User: The target is LIM domain only protein 3: VKFGHFSLAGIQMLSVQPDTKPKGCAGCNRKIKDRYLLKALDKYWHEDCLKCACCDCRLGEVGSTLYTKANLILCRRDYLR
The starting antibody Fv is: VH: EVQLVQSGAEVKKPGASVKVSCKASGYTFTGSFIHWVRQAPGQGLEWMGRIKPNNGDTNYAQKFQGRVTMTRDTSISTAYMELSRLRSDDTAVYYCARSTLDYWGQGTLVTVSS VL: QSVLTQPPSVSEAPRQRVTISCSGSSSNIGDGGPHWYQQLPGKAPKLLIYYAKRRAAGVSDRFSGSKSGTSASLAISGLQSEDEADYYCAALDFDQRVWVFGGGTKLTVL

This is the structural model for those sequences.
């Protein structure tokens, strides 16, 4: 399920269950083998792969939300500029 | 482990160019910016610019606009910084750093002397 | 001339606590920075603290950071001789879209 055309979306940090099939990362297209992963935009991400397109900050570390604009994923500061 | 390994020291004459390499490992190279930062002897850190390795997009500090070129080769996970028309005050250690400057290369000394 | 302002040097006795300040503007320190780096002699900078308060992996809890408005501080408790180094603050300036640095602070442990 996708967020519709909202410019704001939530980020969840989830622990990876040891006996489950690894999830694919939407950023790098590789399986996530870390102990934790992020869920956003109905997709799964490495912590290092869910980043602001403008400043490269890790969105799971700077807050619990991200913004979208013109198919870019952005932090609040870059979205509001 | 994330590593950035830079090419070796260089000695150049004024007017020449230098190209420093930065080979990345331990992460997805195209997923993080690469920055170049220099440090003249006994001085502080000076940001030169950055490249987005996924598409080659660059942003240069105004001071270096027209003299610096940042490139990358994604097939070997390597970023490059070329500085042209060197002068003596370009003598510095040149660092690459990734993303929000979280990991740094070991530095490359470039000496510009007659 | 550095964009962020740090004292040129600080000193304190072993086992004591020292703070290093970093002053900037609303577009850099005030907008989510700074990061703090330790640079040992002859070595590359090493990230200690990011986004003002977050400790990088493997960094001792003797290092901590704080921010108020457009000023930030790095605190080092339980000072050891190995802490003698240059310390830099850095931030992304969102108005100029460039990274800016402090001039560095040399820490001496007496």
């Amino acid at each position: 399920v996708k967020f519709g055309h909202f410019s704001l979306a939530g980020i969840q940090m989830l622990s990876v269950q040891p006996d489950t099939k690894p999830k694919g990362c939407a950023g790098c297209n590789r399986k996530i083998k870390d102990r934790y992963l992020l869920k956003a935009l109905d997709k799964y991400w490495h912590e290092d792969c869910l980043k602001c397109a403008c400043c490269d900050c890790r969105l799971g570390e700077v807050g619990s939300t991200l913004y979208t604009k013109a198919n870019l994923i952005l932090c609040r500061r870059d979205y509001l500029r | 482990e994330v590593q950035l390994v830079q090419s070796g020291a260089e000695v150049k004459k004024p007017g020449a160019s230098v190209k420093v390499s930065c080979k990345a490992s331990g992460y997805t190279f195209t997923g993080s910016f690469i920055h170049w930062v220099r440090q003249a002897p006994g001085q502080g850190l000076e940001w030169m610019g950055r490249i987005k390795p996924n598409n080659g997009d660059t942003n240069y500090a105004q001071k270096f606009q027209g003299r610096v070129t940042m490139t990358r080769d994604t097939s070997i996970s390597t970023a490059y910084m070329e500085l042209s028309r060197l002068r003596s005050d370009d003598t510095a250690v040149y660092y690459c750093a990734r993303s929000t400057l979280d990991y740094w290369g070991q530095g490359t000394l470039v000496t510009v002397s007659s | 001339q550095s964009v962020l302002t740090q004292p040129p040097s600080v000193s304190e006795a072993p086992r004591q606590r020292v703070t290093i300040s970093c002053s900037g503007s609303s577009s850099n320190i005030g907008d989510g920075g700074p990061h703090w780096y330790q640079q040992l002699p002859g070595k590359a900078p090493k990230l200690l603290i990011y986004y003002a308060k977050r400790r990088a992996a493997g960094v001792s809890d003797r290092f901590s950071g704080s921010k108020s408005g457009t000023s930030a501080s790095l605190a080092i408790s339980g000072l050891q001789s190995e802490d003698e180094a240059d310390y830099y603050c850095a931030a992304l300036d969102f108005d100029q879209r460039v990274w800016v640095f402090g001039g560095g602070t040399k820490l001496t442990v007496l």
Where does it sit?

Model: Numbering each chain sequentially, VH covers the target's loop residues Lys51 and Ala53 to Cys57, while VL reaches the helical residues Glu61, Val62, Arg77 and Asp78. All structures and outcomes here are computational predictions, not assay results. Each design is compared with the baseline, the best so far.

User: What does VL arginine 97 to threonine do?

Model: It is predicted to weaken binding sharply. Arg97, in CDR-L3, forms a salt bridge with the target's Asp78. Short, uncharged threonine probably cannot replace it, and no reliable pose emerges.

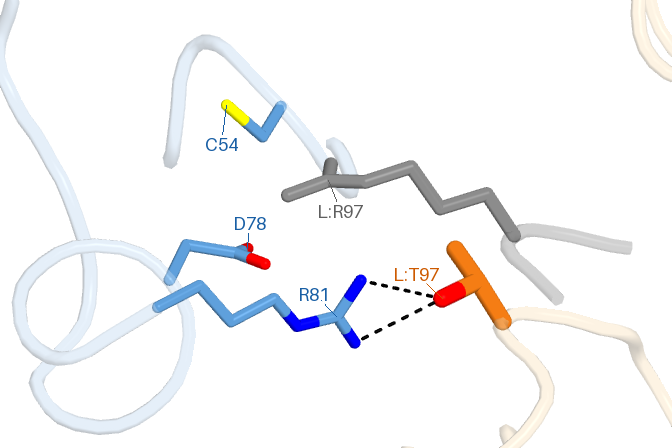
VL arginine 97 to threonine near Cys54, Asp78 and Arg81, with old side chains gray, new ones orange and target residues blue. Dashes in these pictures mark polar contacts in a single prediction; the text follows the consensus of the predictions, so the two can differ.

User: And VL glycine 32 to tyrosine with VL alanine 52 to glycine?

Model: The pair is predicted to be beneficial and becomes the baseline. In CDR-L1, Gly32 only grazes the target's Arg77, whereas tyrosine rests against Val62, Cys75 and Arg77. Position 52 makes no lasting contact either way. The ring plausibly fills empty space, though the edits are not separated.

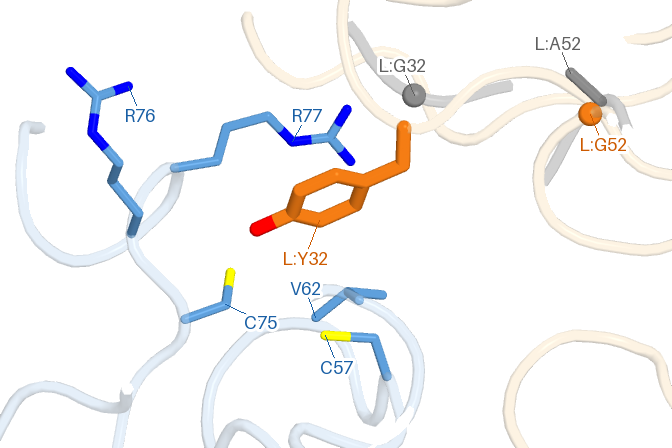
VL glycine 32 to tyrosine and alanine 52 to glycine, with target Val62, Cys75 and Arg77.

User: What about VH phenylalanine 33 to valine?

Model: This design is predicted to bind far worse. Phe33, in CDR-H1, lies across the target's Cys54, Cys55 and Asp56, hydrogen bonding to Asp56 through its backbone. Valine may be too small to cover that stretch, and its pose is uncertain.

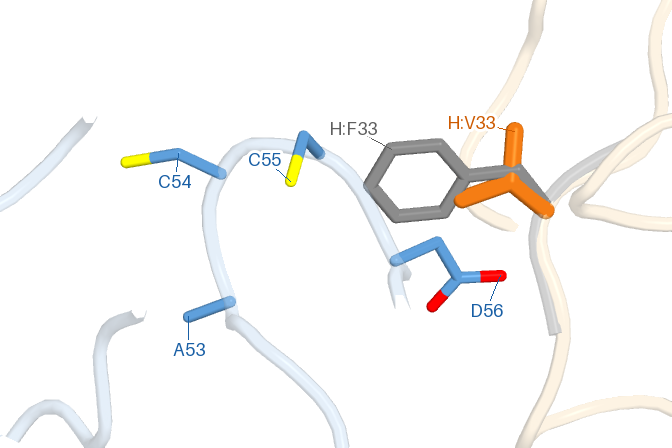
VH phenylalanine 33 to valine, overlaid on the earlier pose beside target Ala53 to Asp56.

User: VL tyrosine 32 to glutamine?

Model: The edit is predicted to weaken binding. Glutamine touches the target's Cys57 and Val62 but gives up Cys75 and Arg77, and VH Ser99 loses hydrogen bonds. The broad ring seems to suit this patch better than a flexible amide.

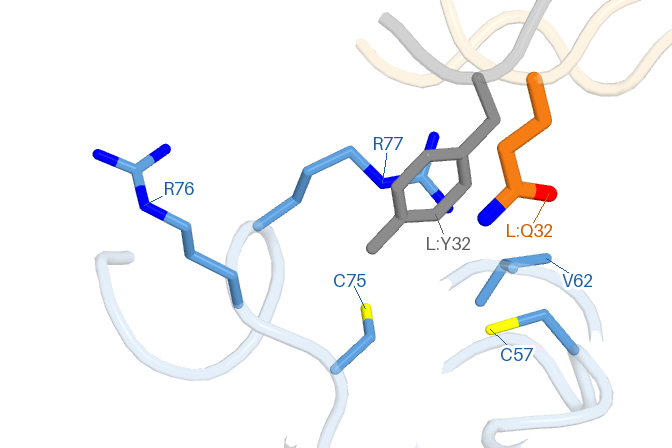
VL tyrosine 32 to glutamine among target Cys57, Val62, Cys75 and Arg77.

User: How does VH phenylalanine 33 to tryptophan fare?

Model: It is predicted to be strongly deleterious. Tryptophan hydrogen bonds to the target's Cys54 backbone but no longer packs against Cys54 or Cys55, and VH Ser99 loses its bond to Lys51. The larger ring may fit this loop poorly.

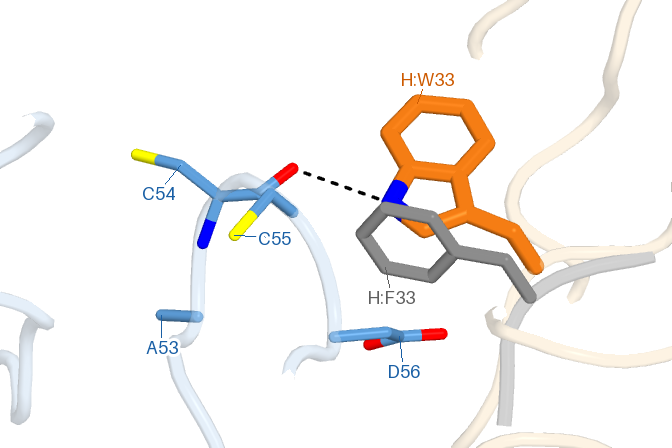
VH phenylalanine 33 to tryptophan beside target Ala53 to Asp56.

User: And VH phenylalanine 33 to arginine?

Model: Predicted binding is much weaker. Arginine gains a salt bridge with the target's Asp56 and hydrogen bonds to the Ala53 and Cys54 backbone, but the cysteine packing goes, as does VH Lys52's bond to Ala53. Polar contacts apparently cannot replace the ring's fit.

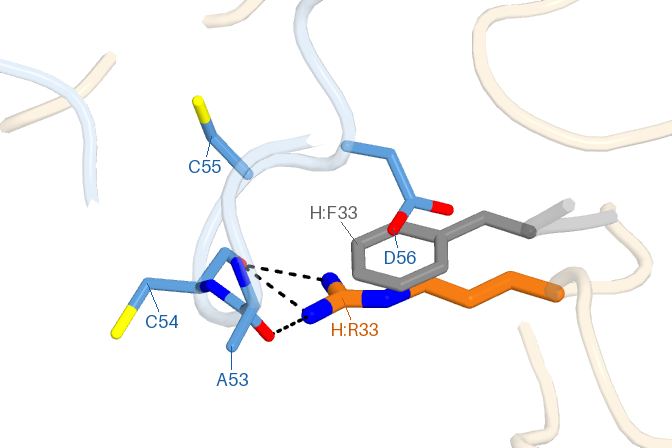
VH phenylalanine 33 to arginine beside target Ala53 to Asp56.

User: What about VH phenylalanine 33 to tyrosine with VH serine 99 to alanine?

Model: Together they are predicted to bind much worse. Tyrosine keeps phenylalanine's contacts and adds a bond to the target's Cys54 backbone. Alanine, in CDR-H3, lacks the hydroxyl that links Ser99 to Lys51 and Asp56. That loss is a plausible cause, but either edit could contribute.

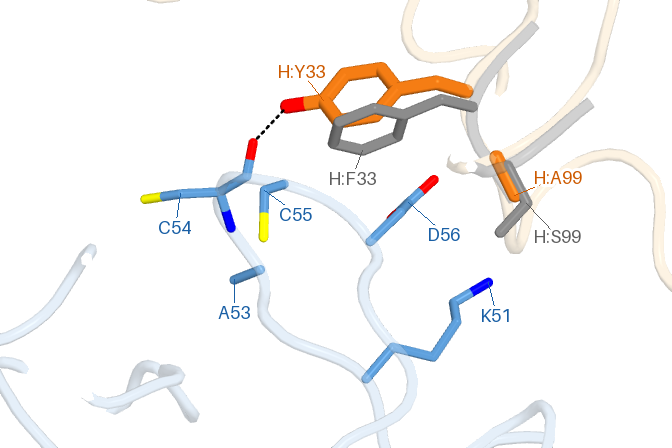
VH phenylalanine 33 to tyrosine and serine 99 to alanine, with target Lys51, Cys54 and Asp56.

User: VL tyrosine 51 to aspartate?

Model: The edit is predicted to be highly deleterious, leaving no dependable pose. Tyr51, in CDR-L2, leans on the target's Val62, a nonpolar surface that a small, charged side chain probably suits badly.

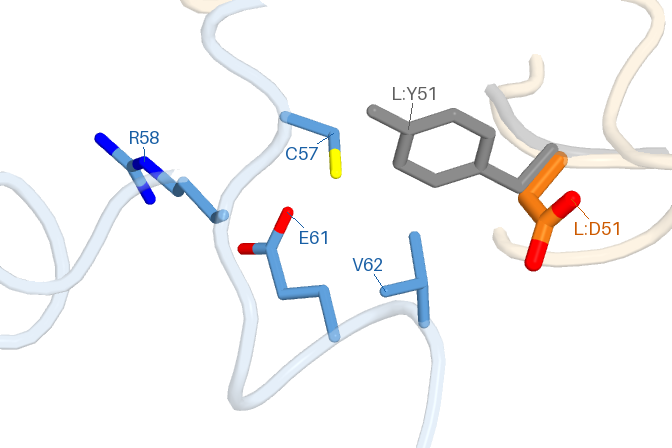
VL tyrosine 51 to aspartate, overlaid on the earlier pose near target Glu61 and Val62.

User: What happens with VL phenylalanine 94 to glutamate?

Model: It is predicted to weaken binding greatly. This CDR-L3 position still contacts the target's Arg77 and Arg81, but now puts a negative charge near Asp78, and VH Ser99 loses hydrogen bonds. Repulsion may be unsettling the interface.

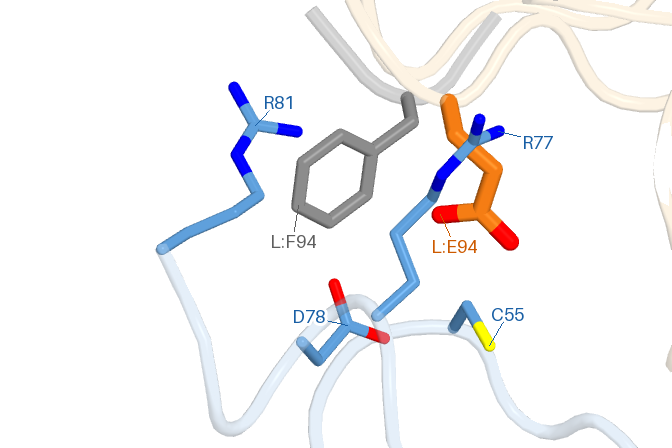
VL phenylalanine 94 to glutamate near target Arg77, Asp78 and Arg81.

User: And VL aspartate 95 to serine with VL arginine 97 to tyrosine?

Model: The pair is predicted to be roughly neutral, so the baseline stays. Position 95 loses its backbone bond to the target's Arg81. Tyr97 trades the Asp78 salt bridge for a hydrogen bond, packs against Cys54, Asp78 and Arg81, and removes a positive charge near Arg81. Gains and losses may cancel.

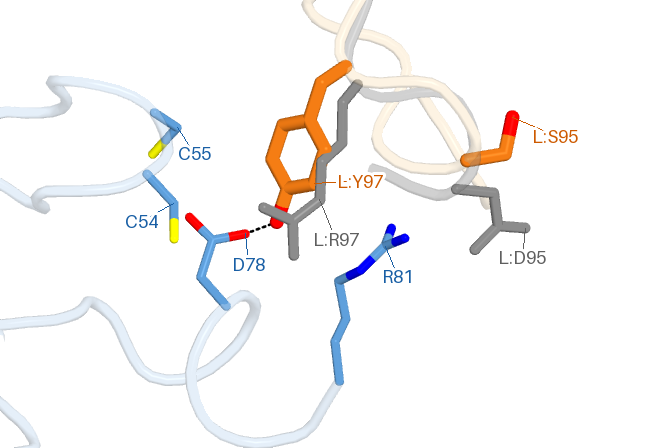
VL aspartate 95 to serine and arginine 97 to tyrosine, with target Cys54, Asp78 and Arg81.

User: What about VL tyrosine 50 to aspartate?

Model: This design is predicted to bind better and becomes the baseline. Framework residue Tyr50 touches the target's Glu61, while aspartate has no persistent contact. VL Tyr51 now packs against Arg58 and bonds to its backbone, and VL Tyr32 reaches Cys57, although hydrogen bonds to Glu61 and Arg81 disappear. The benefit seems indirect, perhaps from letting these rings settle closer.

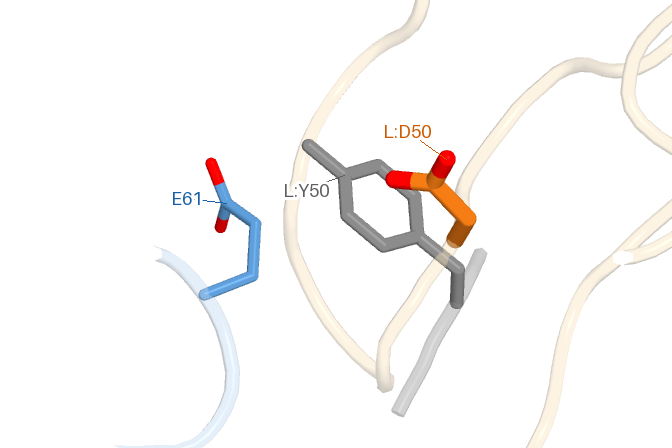
VL tyrosine 50 to aspartate, with target Glu61.

User: On this baseline, what does VL tyrosine 51 to aspartate do?

Model: Again it is predicted to bind far worse, with no trustworthy pose. Tyr51 now spans the target's Cys57, Arg58, Glu61 and Val62. Aspartate likely cannot cover that surface and may repel Glu61.

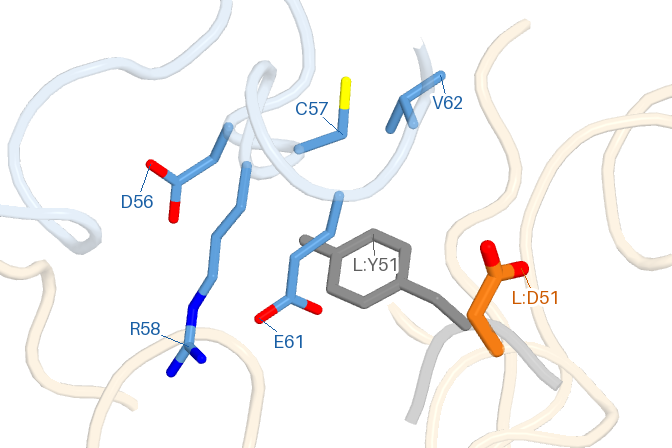
VL tyrosine 51 to aspartate near target Cys57, Arg58, Glu61 and Val62.

User: VH serine 99 to aspartate with VL arginine 97 to serine?

Model: The combination is predicted to be severely deleterious, and its pose is unresolved. Aspartate would put a negative charge where Ser99 bonds to the target's Lys51 and acidic Asp56, while serine forfeits the Asp78 salt bridge. Either could be responsible.

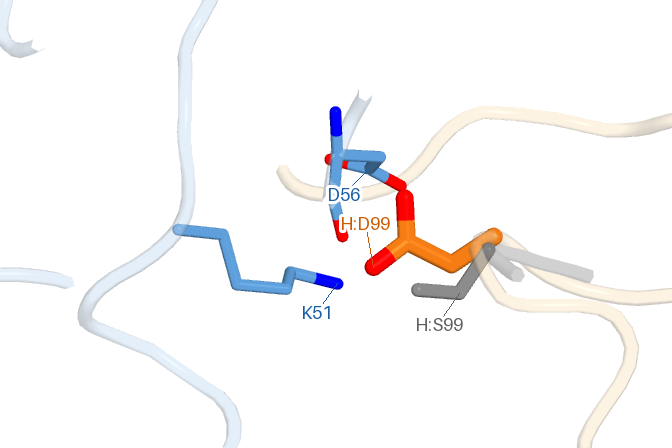
VH serine 99 to aspartate, overlaid on the earlier pose with target Lys51 and Asp56.

User: How about VH phenylalanine 33 to leucine with VL aspartate 31 to proline?

Model: They are predicted to weaken binding substantially. Leucine keeps the target's Cys55 and Asp56 but misses Cys54. Proline, in CDR-L1, still touches Arg77 but cannot form aspartate's salt bridge. VH bonds to Ala53 and Lys51 also go, and the edits' shares are unclear.

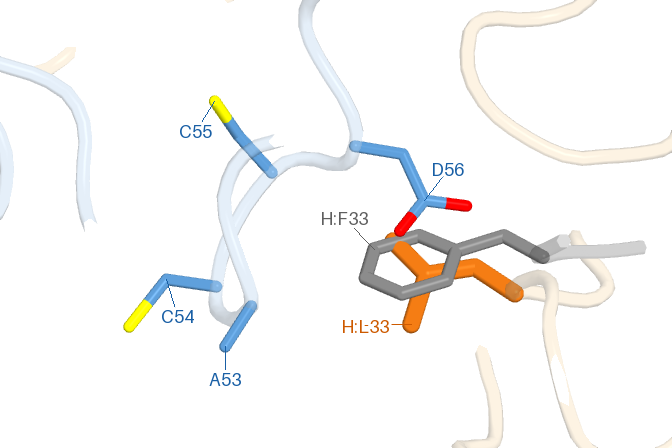
VH phenylalanine 33 to leucine beside target Ala53 to Asp56.

User: And VH threonine 28 to isoleucine with VL tyrosine 51 to glutamine?

Model: This design is predicted to bind much worse. Thr28, in CDR-H1, only brushes the target's Cys28, while isoleucine packs against Arg30. Gln51 keeps just a faint touch on Glu61, and VL Tyr32 loses Val62. Losing the ring at 51 would fit the aspartate results, but that edit is not isolated.

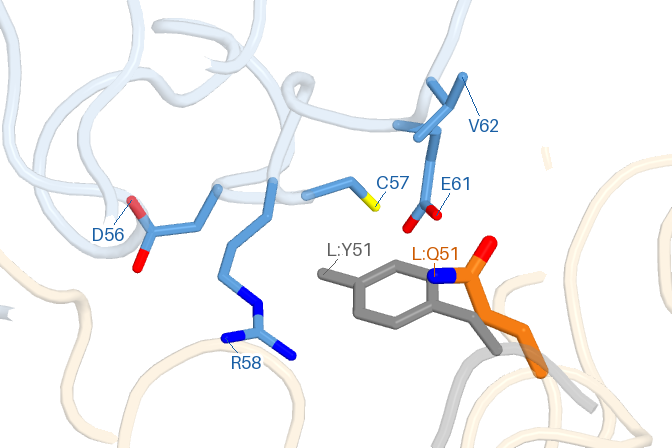
VL tyrosine 51 to glutamine near target Cys57, Arg58, Glu61 and Val62.

User: What about VH phenylalanine 33 to tyrosine with VL phenylalanine 94 to threonine?

Model: The pair is predicted to be very deleterious, with no convincing pose. Both phenylalanines pack against the target's Cys55, and Phe94 also meets Arg77. Changing both may disturb that shared patch, though without a pose the contacts cannot explain the result.

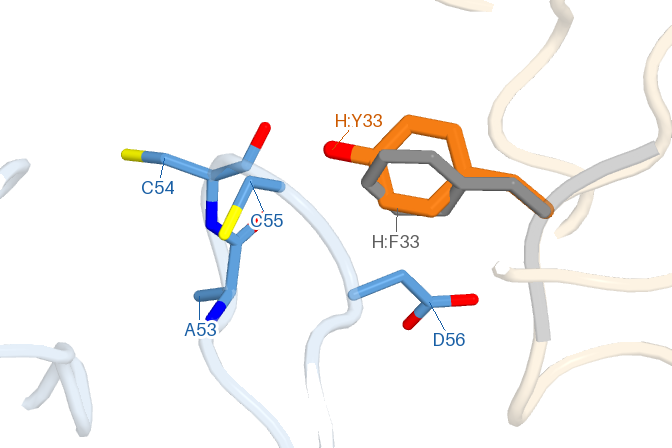
VH phenylalanine 33 to tyrosine, overlaid on the earlier pose beside target Ala53 to Asp56.

User: Which design is best overall?

Model: The one carrying VL glycine 32 to tyrosine, tyrosine 50 to aspartate and alanine 52 to glycine: VH: EVQLVQSGAEVKKPGASVKVSCKASGYTFTGSFIHWVRQAPGQGLEWMGRIKPNNGDTNYAQKFQGRVTMTRDTSISTAYMELSRLRSDDTAVYYCARSTLDYWGQGTLVTVSS VL: QSVLTQPPSVSEAPRQRVTISCSGSSSNIGDYGPHWYQQLPGKAPKLLIDYGKRRAAGVSDRFSGSKSGTSASLAISGLQSEDEADYYCAALDFDQRVWVFGGGTKLTVL
It is predicted to bind far better than the start, with a confidently modelled interface.

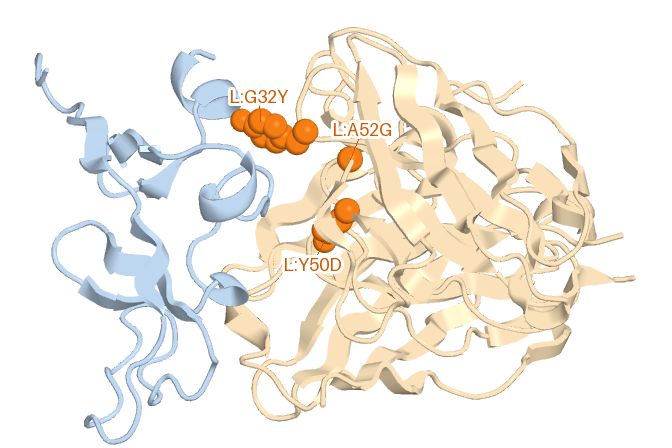
The final complex, with the target pale blue, the binder pale orange and changed side chains as orange spheres.

User: What does this target want from a binder?

Model: The predictions favor aromatic rings over its cysteine-rich loop and nearby helices: VH Phe33 on Cys54 to Asp56, VL Tyr32 on Val62, Cys75 and Arg77, VL Tyr51 on Cys57, Arg58, Glu61 and Val62, and VL Phe94 on Cys55 and Arg77.

Around these, they favor a side chain at VL 97 that reaches Asp78, either arginine or possibly tyrosine. VH Ser99, bonding to Lys51 and Asp56, and VL Asp31, pairing with Arg77, look worth keeping, though they change only in paired edits. At VL 50, aspartate is preferred to tyrosine despite making no steady contact.

They disfavor replacing VH Phe33, even with another aromatic, shortening VL 97, and putting acidic side chains at VL 51 or 94, near the target's own acids.